# Tuning a minibinder against a pentapeptide repeat protein

The target is a pentapeptide repeat-containing protein from Candidatus Uhrbacteria.

Target sequence: MAGGSVHLRSFSDCRFVRCIFSGCDLTGSTFSDCTFEQCDLSGVKLVDCGLRQVRFVRSKLLGVDFTRCTINFFALSFDDCLVESCNFSGLPMKGTKFLDSIVRECVFGRTNLSKSSFERTDLSDSVFHDANLSEADFSRAKNYAICPTTNKVAKAKFSLPEAVSLLRGLDIELE

Starting binder: MSDAKKAIQEVKDGGDPKPLAEELFGLFGLNDPAAMSVEKLPLKDAPNDPNIVRMRVTYDGHSEVLRVVLDRLAKSLEKVN

Predicted complex (target, then binder):
């Protein structure tokens, strides 16, 4: 499957191990209850793609645009992954877990991340704008910057020192 | 945010800034008042401006110096979601 095209295919209960999908065109395909383990999905094309209960484990995803996925039953999780320069804007990602991962230079615009968790995850240079972060758990995450006036943060958990970024979002000057 | 507005007014009236710091950190889930200490600091370049407070806030061993323009903070707090 490495570097090819997979169109209009349905995969159910599949486990992909050490597969190279980099640059693969997955347009119109659906993955239900699938796991990608030690896979490279960098640059995959996800136009009209269904990701329904998909786990990424020890996998690499560079430059992936998830915004073109179908949203019906959209659900994914990341464990020990490198997720860089990916776009998650506008997606229904309630309760999504990013665990033990690097989530760098990603965009979460208008994303529903309520009750999500970023446990032991580095969020360097990732942007949250107009996102629903209600009840999200950032207390064990690193390097995030979140503005409480442009994101919903009710009952979300934060920790110092990263929480100082929320003060800057209130126009408070830090010396 | 009625508690935050009250805390802002108390600081404008020359009162203790600790309740304001408690409201700000409470937005982030940092709600242990015994973990917090607040020291009001003198203004460097704007003496006698009741709309500005400068304070050192220490929470659980982490310390920051905040400079707050109170009317601007009040407006920003109306936008918190």
């Amino acid at each position: 499957m490495a570097g090819g095209s997979v169109h209009l295919r349905s995969f159910s209960d599949c486990r992909f191990v050490r597969c190279i999908f980099s640059g693969c065109d997955l347009t119109g395909s659906t993955f239900s209850d699938c796991t990608f383990e030690q896979c490279d999905l960098s640059g995959v094309k996800l136009v009209d793609c269904g990701l329904r209960q998909v786990r990424f484990v020890r996998s690499k995803l560079l430059g992936v645009d998830f915004t073109r996925c179908t949203i019906n039953f959209f659900a994914l999780s990341f464990d020990d992954c490198l997720v860089e320069s990916c776009n998650f804007s506008g997606l229904p990602m309630k309760g999504t877990k990013f665990l033990d991962s690097i989530v760098r230079e990603c965009v979460f615009g208008r994303t529903n991340l309520s009750k999500s968790s970023f446990e032991r995850t580095d969020l360097s240079d990732s942007v949250f704008h107009d996102a629903n972060l209600s009840e999200a758990d950032f207390s064990r995450a690193k390097n995030y910057a979140i503005c409480p006036t442009t994101n919903k943060v009710a009952k979300a958990k934060f920790s110092l020192p990263e929480a100082v970024s929320l003060l800057r979002g209130l126009d408070i000057e830090l010396e | 945010m009625s508690d935050a507005k009250k805390a802002i007014q108390e600081v404008k009236d020359g009162g203790d800034p600790k309740p304001l710091a408690e409201e700000l950190f409470g937005l982030f889930g940092l709600n242990d008042p015994a973990a917090m200490s607040v020291e009001k600091l003198p203004l460097k370049d704007a003496p006698n401006d009741p709309n500005i407070v400068r304070m050192r806030v220490t929470y659980d061993g982490h310390s920051e110096v905040l400079r707050v323009v109170l009317d601007r903070l009040a407006k920003s707090l109306e936008k918190v979601n």

The 81-residue binder sits on the target's C-terminal region, P148 to E175, so every three-digit residue number below belongs to the target. From helix 2, F25 and F28 reach a hydrophobic surface around L167. Strand 3 pairs with the target's tail through backbone hydrogen bonds, flanked by salt bridges from R54 to E175 and R67 to E173. Helix 3 covers L170 to I172.

All structures and binding effects here are computed, so they are plausible estimates rather than measurements. Each step modifies the parent sequence, the best design so far.

## Step 1: E64L/R72K/K79Q/N81Q

E64 on strand 3 lies against V164. In helix 3, R72 forms a salt bridge with D171 and K79 touches T149, while terminal N81 hydrogen-bonds along the loop from P148 to A154.

These substitutions are expected to raise affinity, and they carry forward. L64 reaches L174 as well as V164, and F28 gains P148 and L170. Q79 keeps T149, but K72 loses the salt bridge and Q81 holds only K152 and A154. Replacing a carboxylate with leucine beside hydrophobic residues may outweigh those losses.

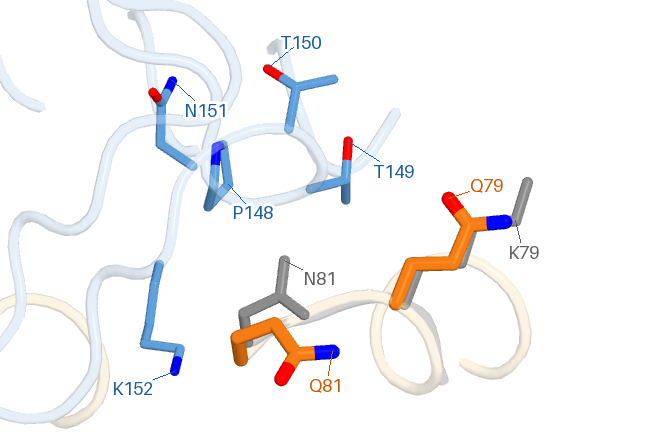
N81Q and K79Q beside target residues P148 to K152, with old side chains gray, new ones orange and the target blue. These views use one predicted model apiece and draw its polar contacts as dashes; the text counts only contacts that most of the models share.

## Step 2: F28Y/V65I/Q81L

F28 nestles among P148, F158, L166, L167 and L170. V65 pairs with the backbone of E175, and Q81 with that of A154.

The resulting binder is predicted to grip far less firmly than the parent sequence. Y28 and I65 keep their partners, but L81 lets go of the loop. That loss, or burying a hydroxyl among hydrophobic side chains, could be responsible.

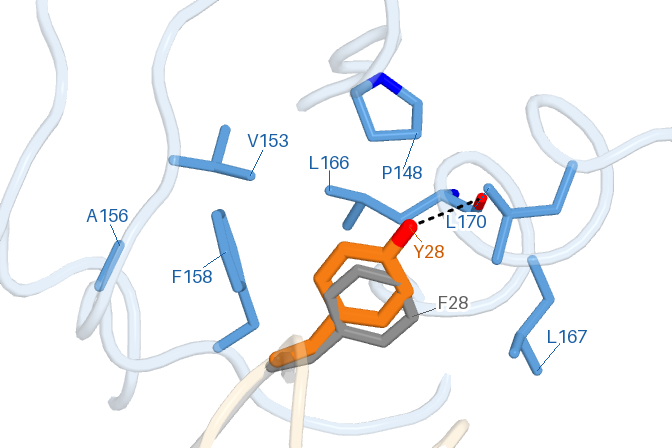
F28Y among target residues including P148, F158, L166 and L170.

## Step 3: L24E/L27Q

In helix 2, L24 rests on I172 and L27 grazes V153 and A156.

This variant is predicted to be much less able to bind. It has no reliable modelled placement, so new contacts cannot be read. A charge beside I172 is plausibly costly.

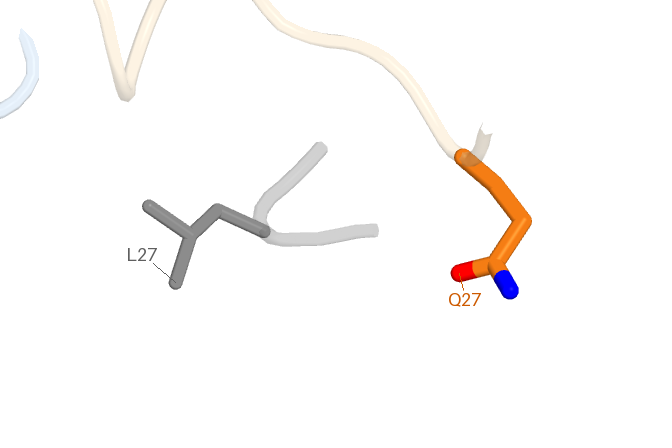
L27Q, with the variant overlaid on the parent's pose and no target residue near enough to draw.

## Step 4: F28I/K44R/S76F/Q79L

F28 fills its hydrophobic pocket, and loop residue K44 brushes E175. In helix 3, S76 hydrogen-bonds to L170 and D171, and Q79 meets T149.

The computed affinity is far lower than the parent's. I28 loses F158 and L170, F76 trades hydrogen bonds for packing, and L79 leaves T149, while R44 stays peripheral. An underfilled pocket and lost polar anchoring probably both matter.

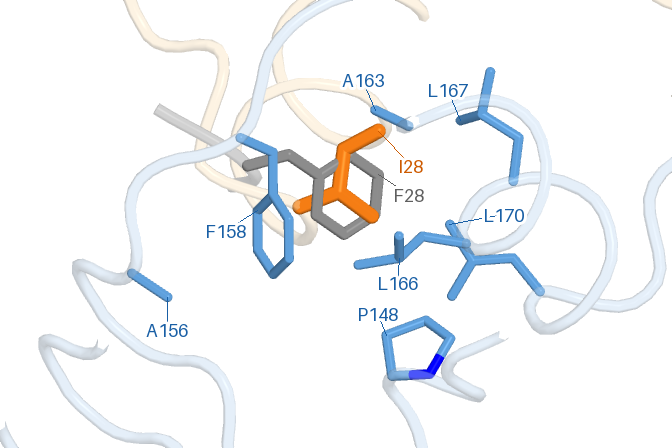
F28I among target residues including P148, F158, L166 and L167.

## Step 5: R54Y/V68N/L73Y/L77W

R54 on strand 2 pairs with the charge of E175, while V68, L73 and L77 together cover L170 and I172.

This combination is expected to lower affinity sharply. Y54 abandons E175, and N68 and W77 only skim the target, although Y73 keeps its partners. The likely costs are the salt bridge and a close hydrophobic fit.

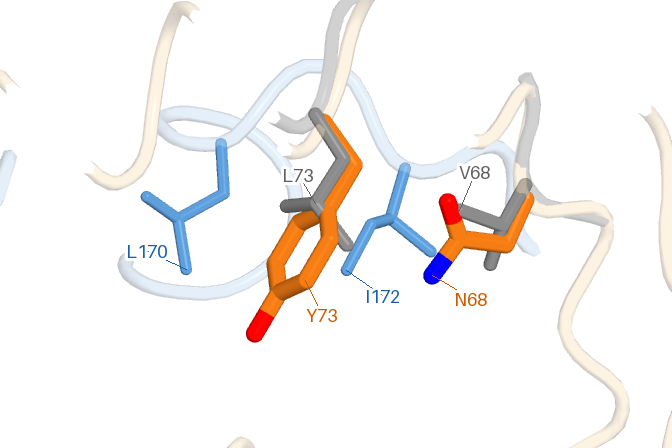
L73Y and V68N beside target residues L170 and I172.

## Step 6: A7L/K18E/H62Y

A7 in helix 1 and K18 in helix 2 make no lasting target contact. H62 on strand 3 leans on L160.

These changes yield a binder modelled to grip more firmly, and it becomes the parent sequence. Y62 spans L160 and P161, although the L24–I172 and F28–L167 contacts fade. Aromatic rings stack well on proline, making tyrosine the likeliest contributor, but L7 and E18, still off the interface, could act indirectly.

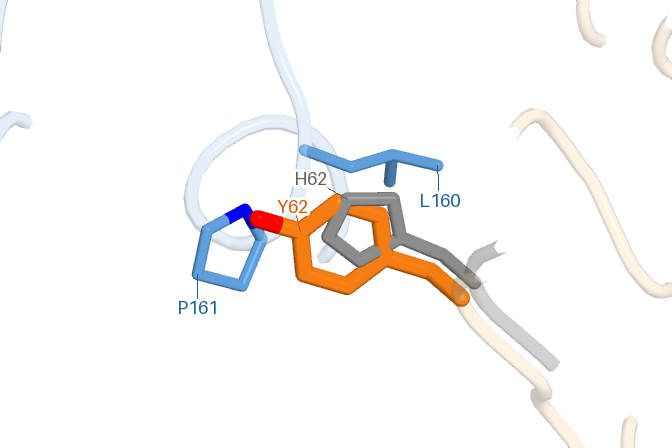
H62Y beside target residues L160 and P161.

## Step 7: R54A/L73R/L77M/Q79K

R54 bridges to E175. Along helix 3, L73 touches L170 and I172, L77 touches L170, and Q79 touches T149.

The prediction leaves this variant far less able to bind, with no dependable docking arrangement. Putting arginine against hydrophobic residues while deleting a salt bridge is a reasonable explanation.

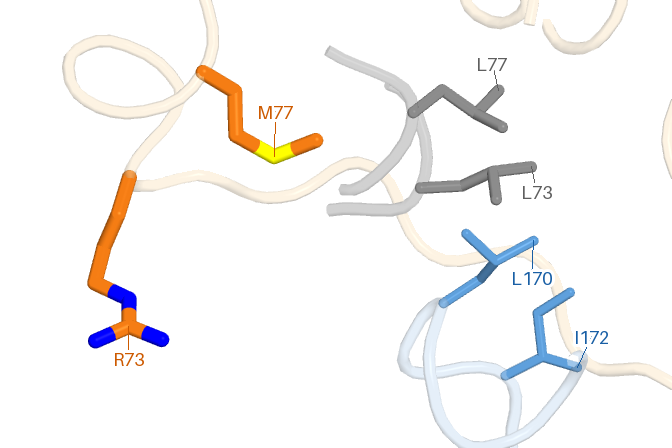
L73R and L77M overlaid on the parent's pose, beside target residues L170 and I172.

## Step 8: Y62F/V65L/L66D

On strand 3, Y62 covers L160 and P161, V65 pairs with E175, and L66 lies against I172 and L174.

Predicted affinity is much lower, and the binder's position becomes uncertain. I suspect D66 most, since a carboxylate would have to shed water to occupy leucine's site.

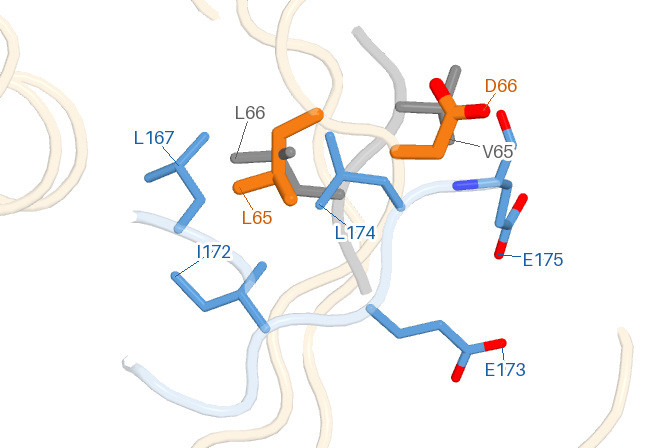
L66D and V65L overlaid on the parent's pose, near target residues L167 and I172 to E175.

## Step 9: F25L/F28L

F25 contacts L167, while F28 contacts P148, F158, L166 and L170.

The pair is expected to lower affinity. L25 disengages. L28 keeps the backbone bond to F158 but packs only against L166 and L167. Leucine apparently lacks the reach of these rings.

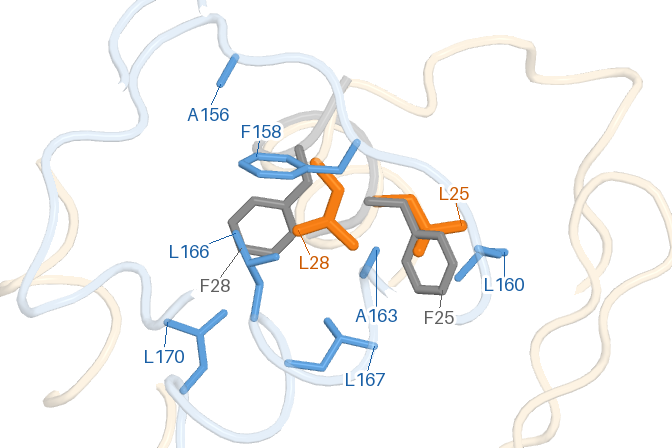
F28L and F25L near target residues including F158, L166, L167 and L170.

## Step 10: L24I/D60K/S76A/V80I

L24 now only grazes L170 and I172, and loop residue D60 is off the interface. S76 hydrogen-bonds to L170 and D171, while V80, near the terminus, brushes the patch around P148 and L170.

This binder is predicted to grip about as firmly as the parent sequence, which is retained. I24 engages I172, and I80 engages P148 and L170. However, A76 lacks serine's hydrogen bonds and Q81 loses its bond to A154, so gains and losses may cancel.

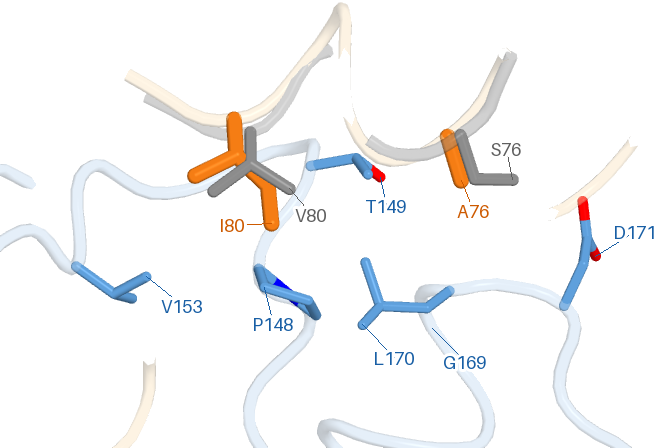
S76A and V80I near target residues including P148, L170 and D171.

## Step 11: L64F/R67L/Q79H/V80I

L64 touches V164 and L174, R67 forms a salt bridge with E173, Q79 meets T149, and V80 makes glancing contacts.

The variant is modelled as less able to bind. F64 adds L160, H79 keeps T149, and I80 again settles on P148 and L170. L67 preserves the backbone pairing but loses the salt bridge, for which extra packing may not compensate.

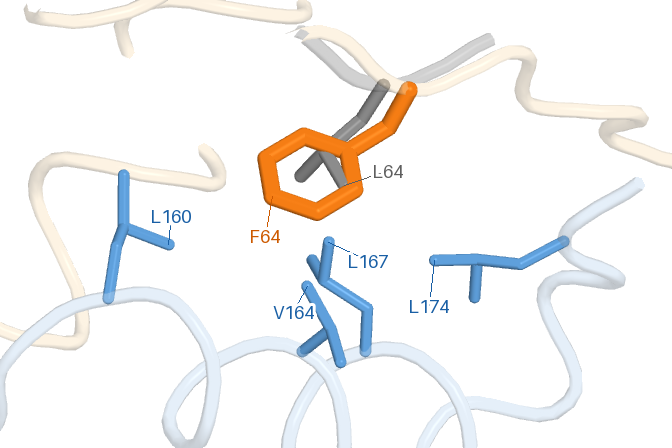
L64F among target residues L160, V164, L167 and L174.

## Step 12: Y62I/L64F/V65R

Y62 lies over L160 and P161, L64 over V164 and L174, and V65 alongside E175.

Computed affinity is lower than the parent's. I62 loses P161, F64 exchanges L174 for L160, and R65 retains only its backbone bond. Strand 3 seems to fit less well, though no single substitution can be blamed.

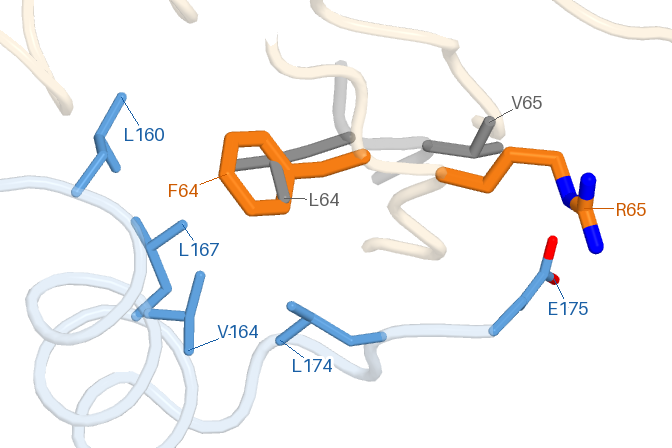
L64F and V65R near target residues including L160, V164, L174 and E175.

## Step 13: L24I/L30M

L24 sits at the fringe of L170 and I172. L30, in the loop after helix 2, touches L160.

These substitutions are expected to raise affinity, and both enter the parent sequence. I24 engages I172, M30 stretches across S159, L160 and A163, and L64 gains L160. Methionine's long, flexible side chain probably follows this surface better. L24I also appeared in the neutral step 10, but neither change is tested alone.

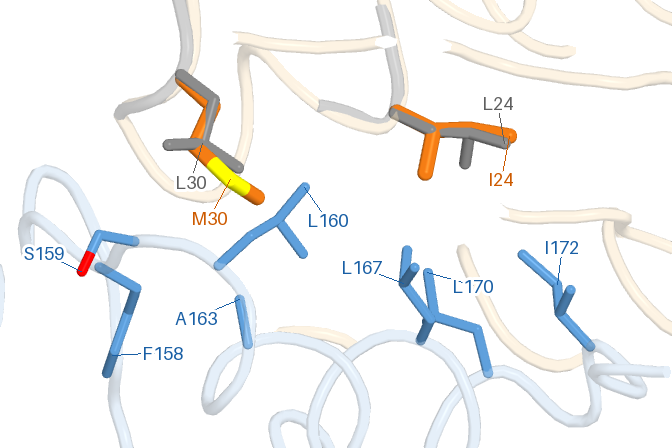
L30M and L24I near target residues including S159, L160, A163 and I172.

## Step 14: F25W/F28W/L77I

F25 rests on L167, F28 occupies the pocket by P148 and F158, and L77 touches L170.

The resulting binder is predicted to hold far less firmly. W25 keeps L167, but W28 loses P148 and I77 disengages. M30, Y59 and L64 also shed contacts, suggesting that the larger rings disturb the surrounding fit.

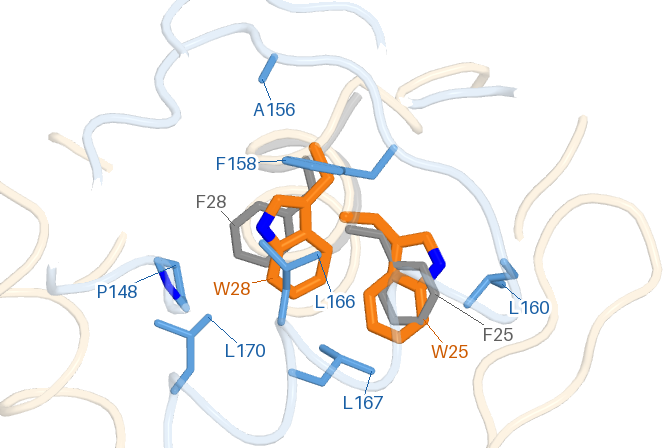
F28W and F25W among target residues including P148, F158, L166 and L167.

## Step 15: F28L/Y59E/Y62F/V65L

F28 sits in its pocket, Y59 on strand 2 shares L160 with Y62, and V65 pairs with E175.

This variant is predicted to be much less able to bind, and no trustworthy complex emerges. A smaller pocket residue and a charge beside L160 are plausible causes, without contacts to confirm them.

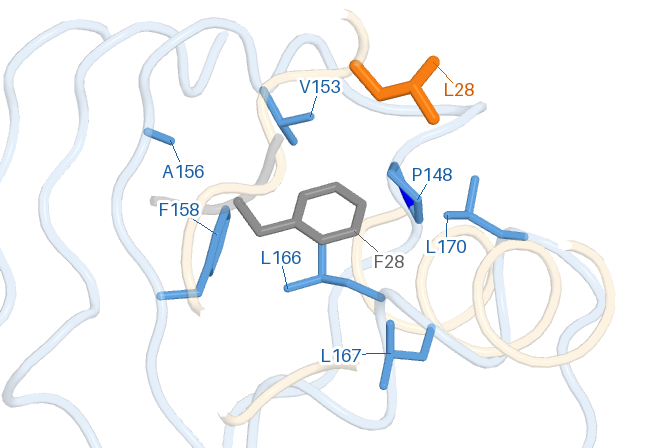
F28L overlaid on the parent's pose, among target residues including P148, F158, L166 and L170.

## The final design and what the target wants

The best design comes from step 13 and combines A7L/K18E/L24I/L30M/H62Y/E64L/R72K/K79Q/N81Q. It is predicted to bind far better than the start, with a confidently modelled interface.

Final binder: MSDAKKLIQEVKDGGDPEPLAEEIFGLFGMNDPAAMSVEKLPLKDAPNDPNIVRMRVTYDGYSLVLRVVLDKLAKSLEQVQ

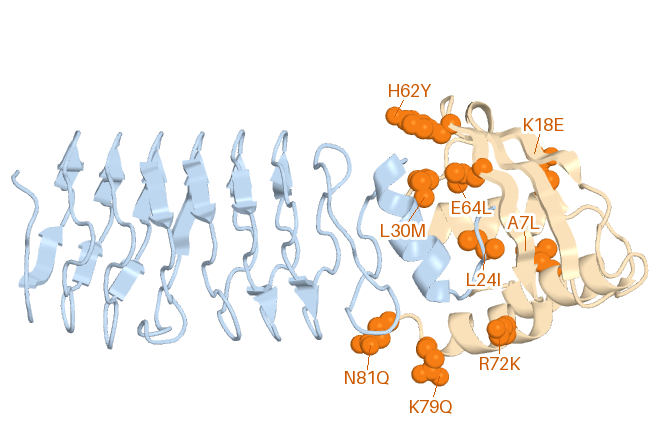
The final complex, with the target pale blue, the binder pale orange and side chains that differ from the start as orange spheres.

The predictions favor closely fitted hydrophobic side chains, though grouped substitutions make each positional preference an inference. Phenylalanine suits binder positions 25 and 28, since every variant replacing either fares worse. M30, Y59, Y62 and L64 suit the surface around target L160, while aliphatic residues at 24, 66, 68, 73 and 77 cover target L170, I172 and L174.

At the rim, the predictions favor keeping the backbone pairing at 65 and 67, arginines at 54 and 67 opposite the target's glutamates, and a small residue at 76. They argue against charges at 24, 59, 66 or 73, tryptophan at 25, 28 or 77, and giving up salt bridges for extra bulk.